Exploring an antibody interface with a bacterial DUF402 protein

The target was a bacterial DUF402 domain-containing protein, or possibly one domain of it. The site was a mostly helical surface that mixed charged side chains with hydrophobic patches.

Target sequence: MRKPETMVIHYFRPPDRRLDIEADLLYQDDEVIVTSHILCGASKPLVIEGETVIDNGYRAVFAEYRKHWHDVAKIFRPEGTEQGFTGYYADINTPSEERDDGYWTKDLFLDLWISPDRSKIVVLDEDEFAEAIGNGWITEDEARSAKAELDRLIKRFHQGSFPPALLERFS

The binder was an antibody Fv, with its heavy chain (HC) and light chain (LC) each numbered sequentially rather than by an antibody convention.

Starting sequences: VH: QVQLVQSGAEVKKPGASVKVSCKASGYTSTSANIHWVRQAPGQGLEWMGEIYPAFDITNYNEKFNTRVTMTRDTSTSTVYMELSSLRSEDTAVYYCVLDYYTGSGSLKVYWGQGTTVTVSS VL: DIQLTQSPSFLSASVGDRVTITCSASTSLEDLEWYQQKPGKAPKLLIYTTSKLASGVPSRFSGSGSGTEFTLTISSLQPEDFATYYCHQSDDKLHTFGQGTKLEIK

Here is the predicted structure of the unmutated complex.
């Protein structure tokens, strides 16, 4: 018998927050790493138009990119709820860097939510991004890269090429 | 209604600096970006750089080395482009250009009227 | 730096003609913009995201392409279409314009 292969993803959120995520490895190649884990550590739920779409206990299937400044996930309610898919969530972050102890990334304070039917995109946490810039928690180069990635993802969403088709292969 | 109004024409000597203003009004997107593009007489368009006024994030074309600086004044909805150590080849019309995507995915692009900068001995 | 090369640099055509202008990129792009500039005026956006018409642009204008090769087509040239046309890319942090194509009346 074999246990599912796991890996650790190390998230750094400036100025001093670290989150070590033990995730099930679903797929990887030289471009992307696909993982699954149960969300934890959030201080509050994400609520869109009165609906909770992300909270602790929800399951996320993440695509993490080795060369792109984001990750993107499908989000599911806890097991036992019918039609659990609540939408897509994208974090703007530094490209995932492989090290001896797993993968490392830095949160850049911009996020996106996309509705399950792909009809709506919402930019999140722009006030946190402004605060991070003002406090020097992210560098000028990081801020430029984050804003450019956000703009690129919004453009791809309207073209129909984001979220990526790859995520649909995993549940 | 989005409007971009630039400062008036300038005549400068080599080695001086010029600061062109662009008052941008009538837009609400925090993702809006302002670019500076110049066009020398009889020549094509040349991108100089950009500023994201909401975040004060700048990105410059390396061709201009350290000679270009872009700044914003949020209280007056105005951005500035300053080009230093002017040379005769800097003679051009300088445009500010505002762009953003609408919620429906349409790209909106607005050009200022242009500011003629003449550099001559 | 991404270089954009337009072809042709000059084009002479008659009202009613079908006109095609090509933009070649030095590296693969995800999308491309097209601008029109009339003498003494600021440029005007025609096409964004390779093929989408900007607001108020007549349907005789169209854009296509992918990778390194992109085209702007005017299906039936009108008198007001005589202008200089520029392609533009923003995939890289350093934006670039093509050198321009001047479209003249024959």
């Amino acid at each position: 018998m074999r246990k599912p292969e796991t890996m650790v993803i190390h998230y750094f959120r400036p100025p001093d927050r670290r989150l070590d995520i033990e995730a099930d490895l679903l797929y990887q190649d030289d471009e992307v790493i696909v993982t699954s884990h149960i969300l934890c550590g959030a201080s509050k739920p994400l609520v869109i138009e009165g609906e909770t779409v992300i909270d602790n206990g929800y399951r996320a299937v993440f695509a993490e990119y080795r060369k792109h400044w984001h990750d993107v996930a499908k989000i599911f309610r806890p097991e036992g709820t019918e039609q659990g898919f609540t939408g897509y969530y994208a974090d703007i972050n530094t490209p995932s860097e492989e090290r001896d102890d797993g993968y490392w990334t830095k949160d850049l304070f911009l996020d996106l939510w996309i509705s399950p039917d792909r009809s709506k995109i919402v930019v999140l946490d722009e006030d946190e991004f402004a605060e991070a810039i003002g406090n020097g928690w992210i560098t000028e180069d990081e801020a430029r890269s984050a804003k450019a990635e956000l703009d690129r993802l919004i453009k791809r969403f309207h073209q129909g090429s984001f979220p990526p088709a790859l995520l649909e292969r995993f549940s | 209604q989005v409007q971009l109004v630039q400062s008036g024409a300038e005549v400068k000597k080599p080695g001086a600096s010029v600061k062109v203003s662009c008052k941008a009004s009538g837009y609400t997107s925090t993702s809006a970006n302002i670019h500076w593009v110049r066009q020398a007489p009889g020549q094509g368009l040349e991108w100089m750089g950009e500023i994201y006024p909401a975040f004060d994030i700048t990105n410059y074309n390396e061709k201009f080395n350290t000679r270009v600086t872009m700044t914003r004044d949020t209280s007056t909805s105005t951005v500035y482009m300053e080009l230093s150590s002017l040379r005769s080849e800097d003679t051009a019309v300088y445009y500010c250009v505002l762009d953003y995507y609408t919620g429906s995915g349409s790209l909106k692009v607005y050009w200022g009227q242009g500011t003629t900068v003449t550099v001559s001995s | 730096d991404i270089q954009l090369t337009q072809s042709p640099s000059f084009l002479s055509a008659s009202v009613g003609d079908r006109v095609t202008i090509t933009c070649s990129a030095s590296t693969s792009l995800e999308d491309l913009e097209w601008y029109q500039q009339k003498p003494g005026k600021a440029p005007k956006l025609l096409i964004y995201t390779t093929s989408k018409l900007a607001s108020g642009v007549p349907s005789r204008f169209s854009g296509s392409g992918s990778g390194t090769e992109f085209t702007l087509t005017i299906s039936s040239l009108q008198p007001e279409d005589f202008a200089t046309y520029y392609c533009h890319q923003s995939d890289d942090k350093l934006h670039t314009f093509g050198q321009g194509t001047k479209l003249e009346i024959k």

At the start, HC Phe55 and Ile57 in CDR-H2 lay against target Phe129 and its neighbours, while LC Glu30 and Asp31 formed salt bridges with target Arg156 and Lys155, respectively. All structures and outcomes here were computed, not measured. Each mutant was built on and compared with the best design so far, called the template.

1. HC S104T added a methyl group to a CDR-H3 serine that grazed target His158. The bottom line was poorer predicted binding, so the starting design remained the template. The mutant could not be placed reliably on the target, leaving no contacts to explain the loss.

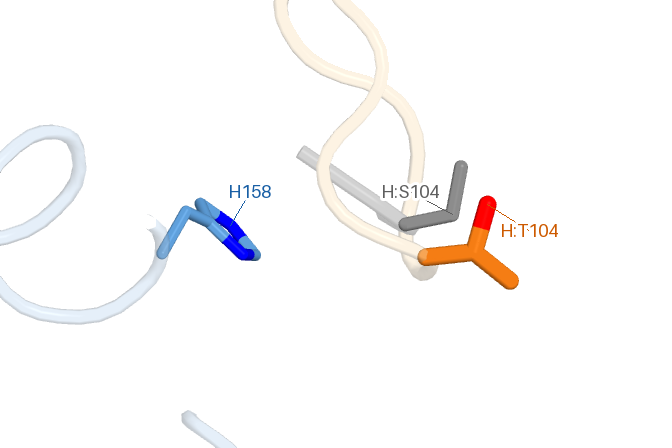
HC S104T beside target His158, with the old side chain in gray, the new one in orange and the target in blue. The close-ups each come from a single predicted structure, whose polar contacts are dashed; the discussion ignores those that don't recur across predictions.

2. HC G103L put leucine in place of a CDR-H3 glycine that also brushed target His158. Under this substitution, interaction was predicted to be disfavoured, and glycine stayed. No dependable structure emerged, though leucine may have crowded the loop or restricted its backbone.

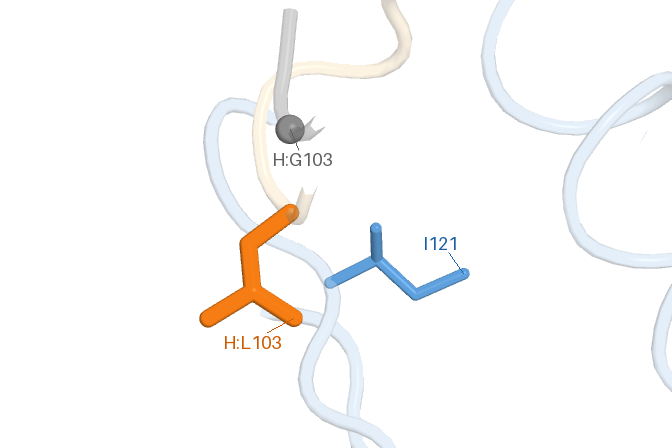
HC G103L, shown with target Ile121.

3. HC S31T enlarged a CDR-H1 serine in faint contact with target Lys147. Per the model, it probably boosted affinity, and the mutant became the template. Thr31 lightly touched target Val123, Glu126, Lys147, Asp151 and Ile154, while HC Asn33 gained a hydrogen bond to Lys147. The extra methyl may have filled a little space and settled the loop.

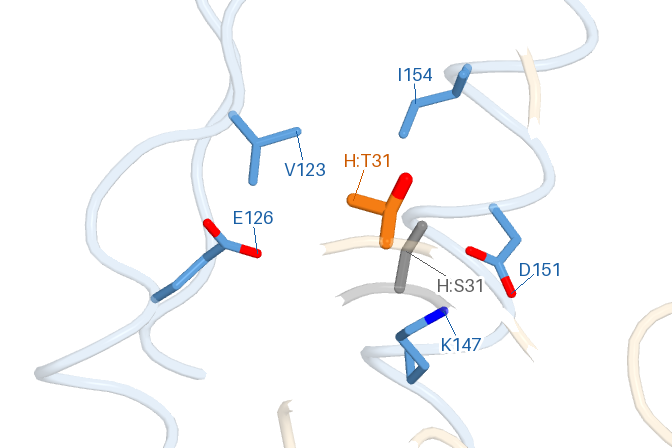
HC S31T among target Val123, Glu126, Lys147, Asp151 and Ile154.

4. LC K52N shortened a CDR-L2 lysine that hydrogen-bonded to the backbone of target His158. The computed verdict was neutral, and the template kept lysine. Asn52 made no lasting contact, suggesting that the original bond contributed little.

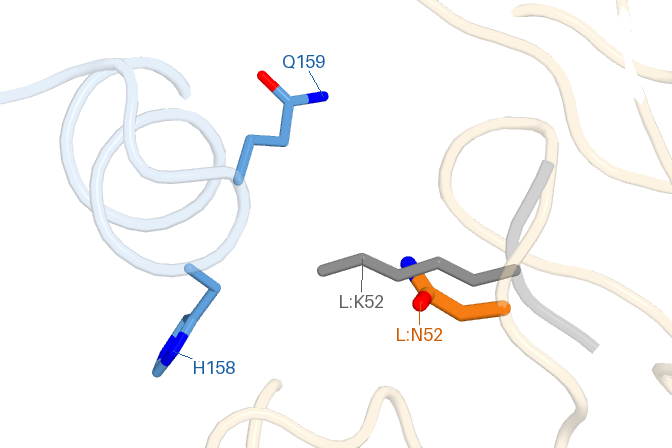
LC K52N near target His158 and Gln159.

5. HC Y52H and HC Y101N replaced two tyrosines. Tyr52 in CDR-H2 rested on target Lys147, and Tyr101 in CDR-H3 covered target Ile154, Lys155 and His158. Predicted binding was worse than the template's, and the pair was dropped. His52 still met Lys147, but Asn101 retained only Ile154. New contacts from HC Phe55 and LC Glu30 did not compensate. Losing the broad ring at 101 was a plausible cause, although neither substitution was tested alone.

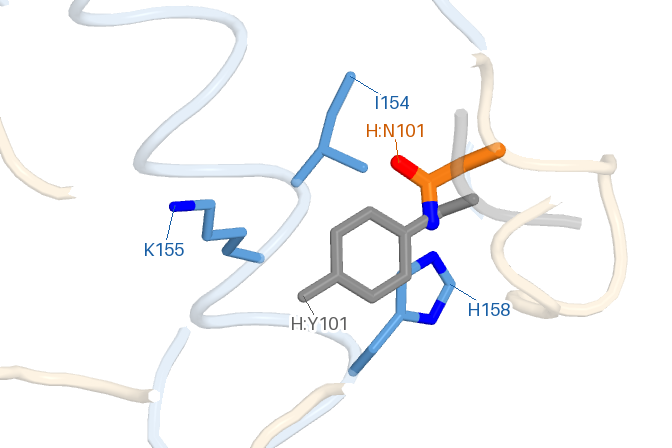
HC Y101N with target Ile154, Lys155 and His158.

6. LC K93L replaced a CDR-L3 lysine that had initially hydrogen-bonded to target Ser145 but had no stable partner in this template. The bottom line was improved predicted binding, and K93L joined HC S31T in the template. Leu93 brushed target Arg144 and Ala148. It may have helped by offering a nonpolar surface and removing a positive charge near the arginine.

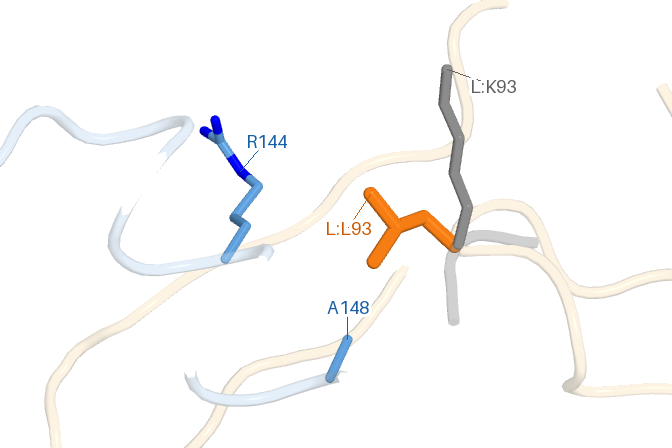
LC K93L beside target Arg144 and Ala148.

7. HC Y101I and HC G105K changed two CDR-H3 residues: the tyrosine lying across target Ile154, Lys155 and His158, and a glycine skimming His158. With this pair, interaction was predicted to be strongly disfavoured, and neither was kept. The complex was too uncertain to interpret. Removing the ring, adding a positive charge near a basic helix, or both could have been responsible.

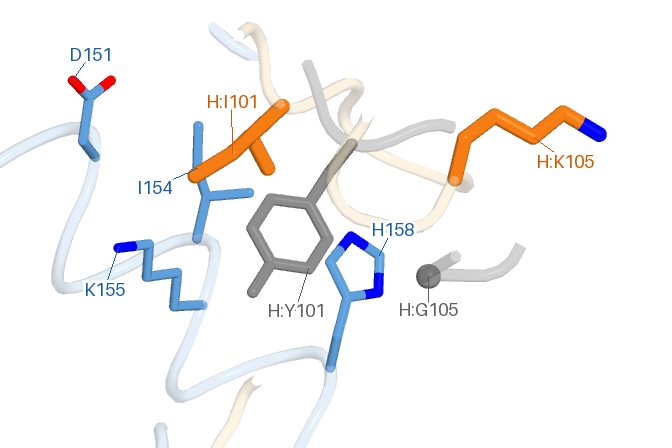
HC Y101I and G105K with target Asp151, Ile154, Lys155 and His158.

8. LC D31Y replaced the CDR-L1 aspartate that formed a salt bridge with target Lys155 and a hydrogen bond with Gln159. Per the model, it probably lowered affinity, so aspartate stayed. Tyr31 lay against target Lys155, Arg156 and Gln159 and hydrogen-bonded to Arg156. The binder also shifted, rearranging contacts around target Glu126 and breaking the bond from HC Asn33 to target Lys147. Extra packing apparently could not repay the lost charge pair and the displacement.

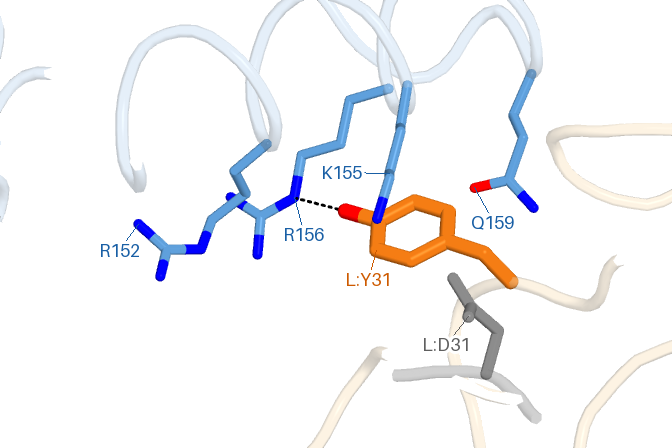
LC D31Y among target Arg152, Lys155, Arg156 and Gln159.

9. HC F55Y added a hydroxyl to the CDR-H2 ring nestled against target Glu126, Phe129 and Lys147. The computed verdict was a loss, and phenylalanine was retained. Tyr55 kept the latter two contacts but traded packing against Glu126 for a hydrogen bond to it. That bond may not have covered the cost of taking the hydroxyl out of water.

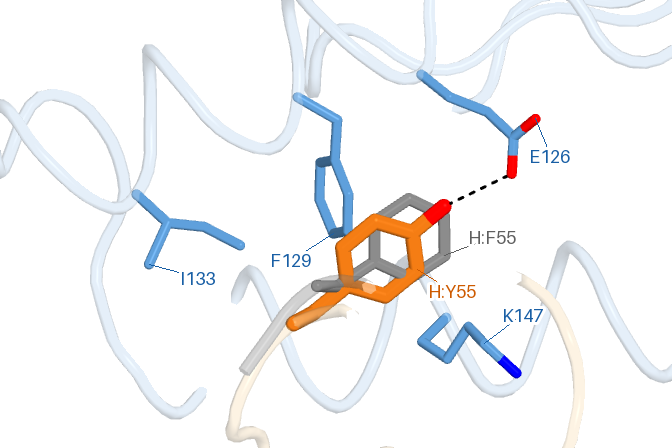
HC F55Y with target Glu126, Phe129, Ile133 and Lys147.

10. LC S90E put an acid in place of a CDR-L3 serine just within reach of target Lys155. Predicted binding was on par with the template's, and serine stayed. Glu90 made only marginal contact with Lys155, so the added charge apparently found no useful salt bridge.

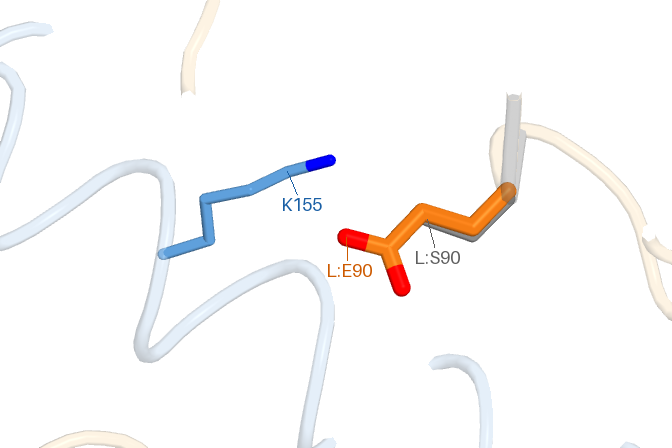
LC S90E beside target Lys155.

11. HC G105S gave a small polar side chain to the CDR-H3 glycine that skimmed target His158. The bottom line was essentially unaffected predicted binding, and the template stood. Ser105 leaned on His158 and hydrogen-bonded to it, while HC Thr31 packed against target Ile154. The contacts did not explain why these additions brought no gain.

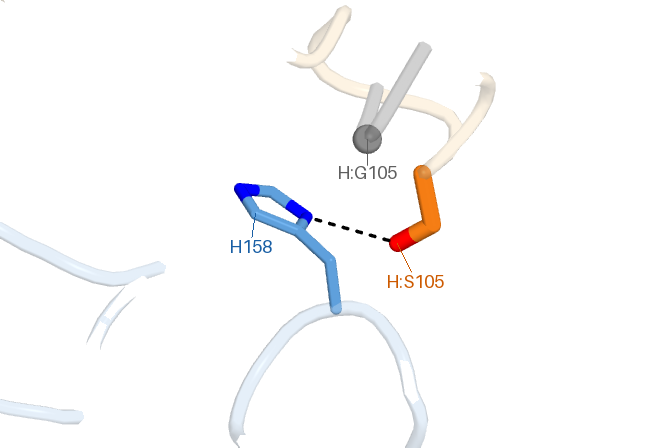
HC G105S beside target His158.

12. HC Y52S and HC A54R altered CDR-H2, where Tyr52 rested on target Lys147 and Ala54 had no consistent contact. Under these substitutions, interaction was predicted to be strongly favoured, and both entered the template. Arg54 formed a salt bridge with target Asp127. Ser52 only grazed Lys147, which HC Ile57 now packed against. The new charge pair was an appealing explanation, but removing the tyrosine may also have let the loop settle, and their effects were not separated.

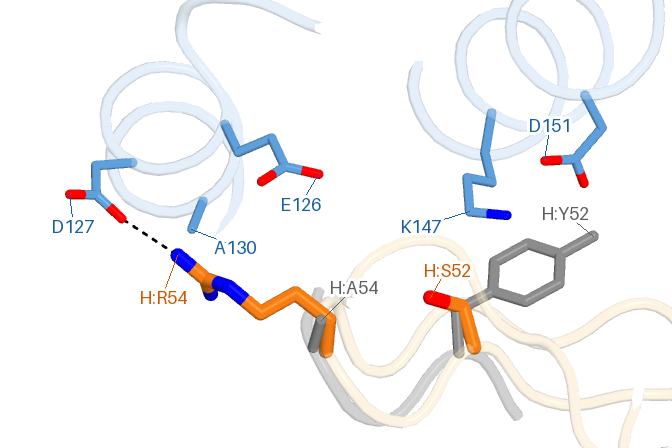
HC Y52S and A54R with target Glu126, Asp127, Ala130, Lys147 and Asp151.

13. LC E30Y replaced the CDR-L1 glutamate that lay along target Arg156 and formed a salt bridge with it. Per the model, it probably did not alter affinity, and it was not adopted. Tyr30 kept the packing, and HC Asn59 gained a hydrogen bond to target Arg144. These contacts may have offset the lost salt bridge.

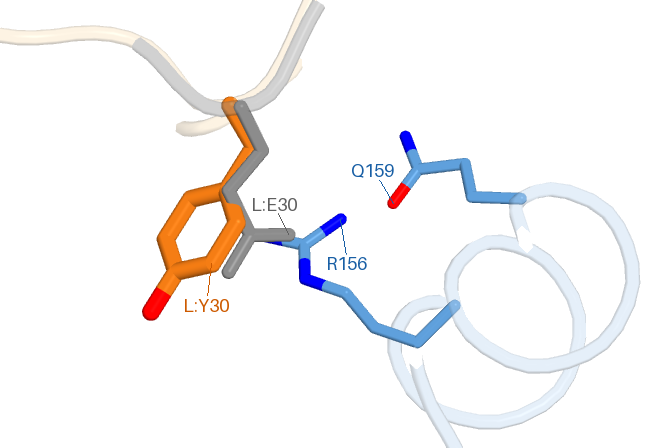
LC E30Y near target Arg156 and Gln159.

14. HC Y101F removed the hydroxyl from the CDR-H3 ring spanning target Ile154, Lys155 and His158. The computed verdict was neutral, so tyrosine remained. Phe101 preserved all three contacts, while LC Thr49 gained packing against target Lys155 and LC Leu93 against target Arg144. The hydroxyl appeared dispensable as long as the ring remained.

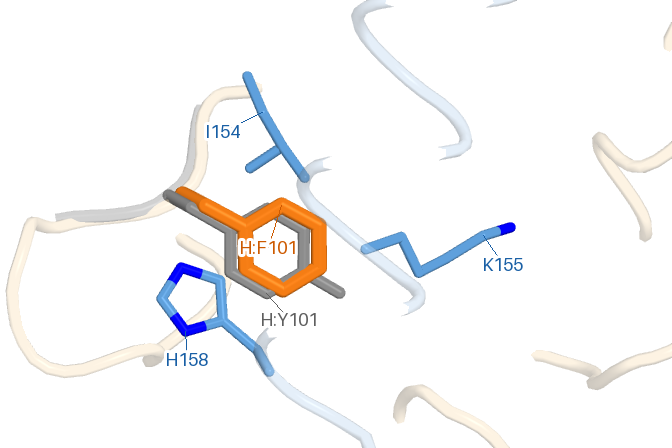
HC Y101F with target Ile154, Lys155 and His158.

15. HC N33Q lengthened a CDR-H1 asparagine that hydrogen-bonded to both target Lys147 and Asp151. Predicted binding was worse than the template's, and asparagine stayed. Gln33 held only Lys147, and HC Tyr101 lost its packing against target Ile154. The extra methylene probably moved the amide out of position to bridge both partners.

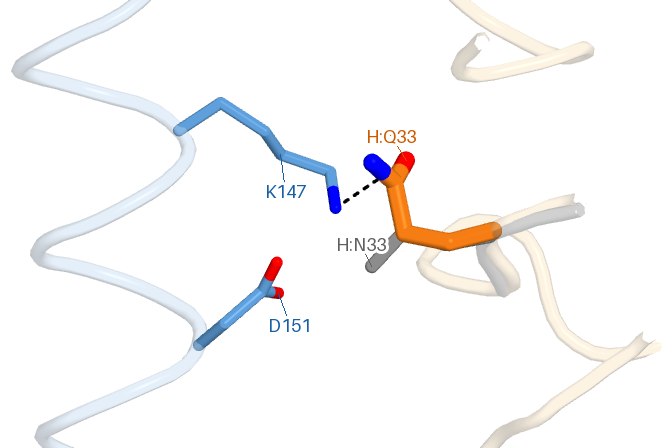
HC N33Q beside target Lys147 and Asp151.

The best design overall was mutant 12, carrying HC S31T, Y52S and A54R together with LC K93L. It was predicted to bind far better than the starting design, and its interface was modelled with confidence.

Final sequences: VH: QVQLVQSGAEVKKPGASVKVSCKASGYTSTTANIHWVRQAPGQGLEWMGEISPRFDITNYNEKFNTRVTMTRDTSTSTVYMELSSLRSEDTAVYYCVLDYYTGSGSLKVYWGQGTTVTVSS VL: DIQLTQSPSFLSASVGDRVTITCSASTSLEDLEWYQQKPGKAPKLLIYTTSKLASGVPSRFSGSGSGTEFTLTISSLQPEDFATYYCHQSDDLLHTFGQGTKLEIK

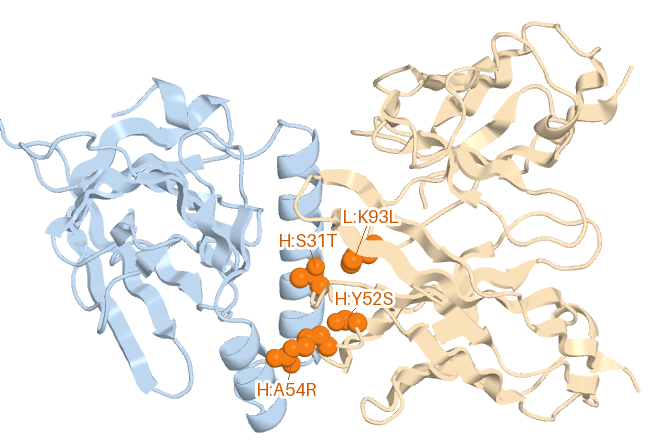
The whole final complex, with the target in pale blue, the binder in pale orange and side chains that differ from the start as orange spheres.

For this target, the predictions favoured hydrophobic packing flanked by well-placed charges. HC Phe55 and Ile57 covered the patch around target Phe129, while either tyrosine or phenylalanine at HC 101 covered target Ile154, Lys155 and His158. A short amide at HC 33 bridged target Lys147 and Asp151, and an acid at LC 31 paired with target Lys155, joined in the final design by LC Asp91. The largest predicted gain combined arginine at HC 54, facing target Asp127, with serine at HC 52. Threonine at HC 31 and leucine at LC 93 were also preferred.

The predictions argued against adding a hydroxyl at HC 55, lengthening HC 33, trading the acid at LC 31 for tyrosine, or adding bulk at HC 103 and 104. Both double mutants lacking the ring at HC 101 also fared worse. The single substitutions at LC 30, 52 and 90 and HC 105 made little predicted difference, even where a hydrogen bond or salt bridge came or went.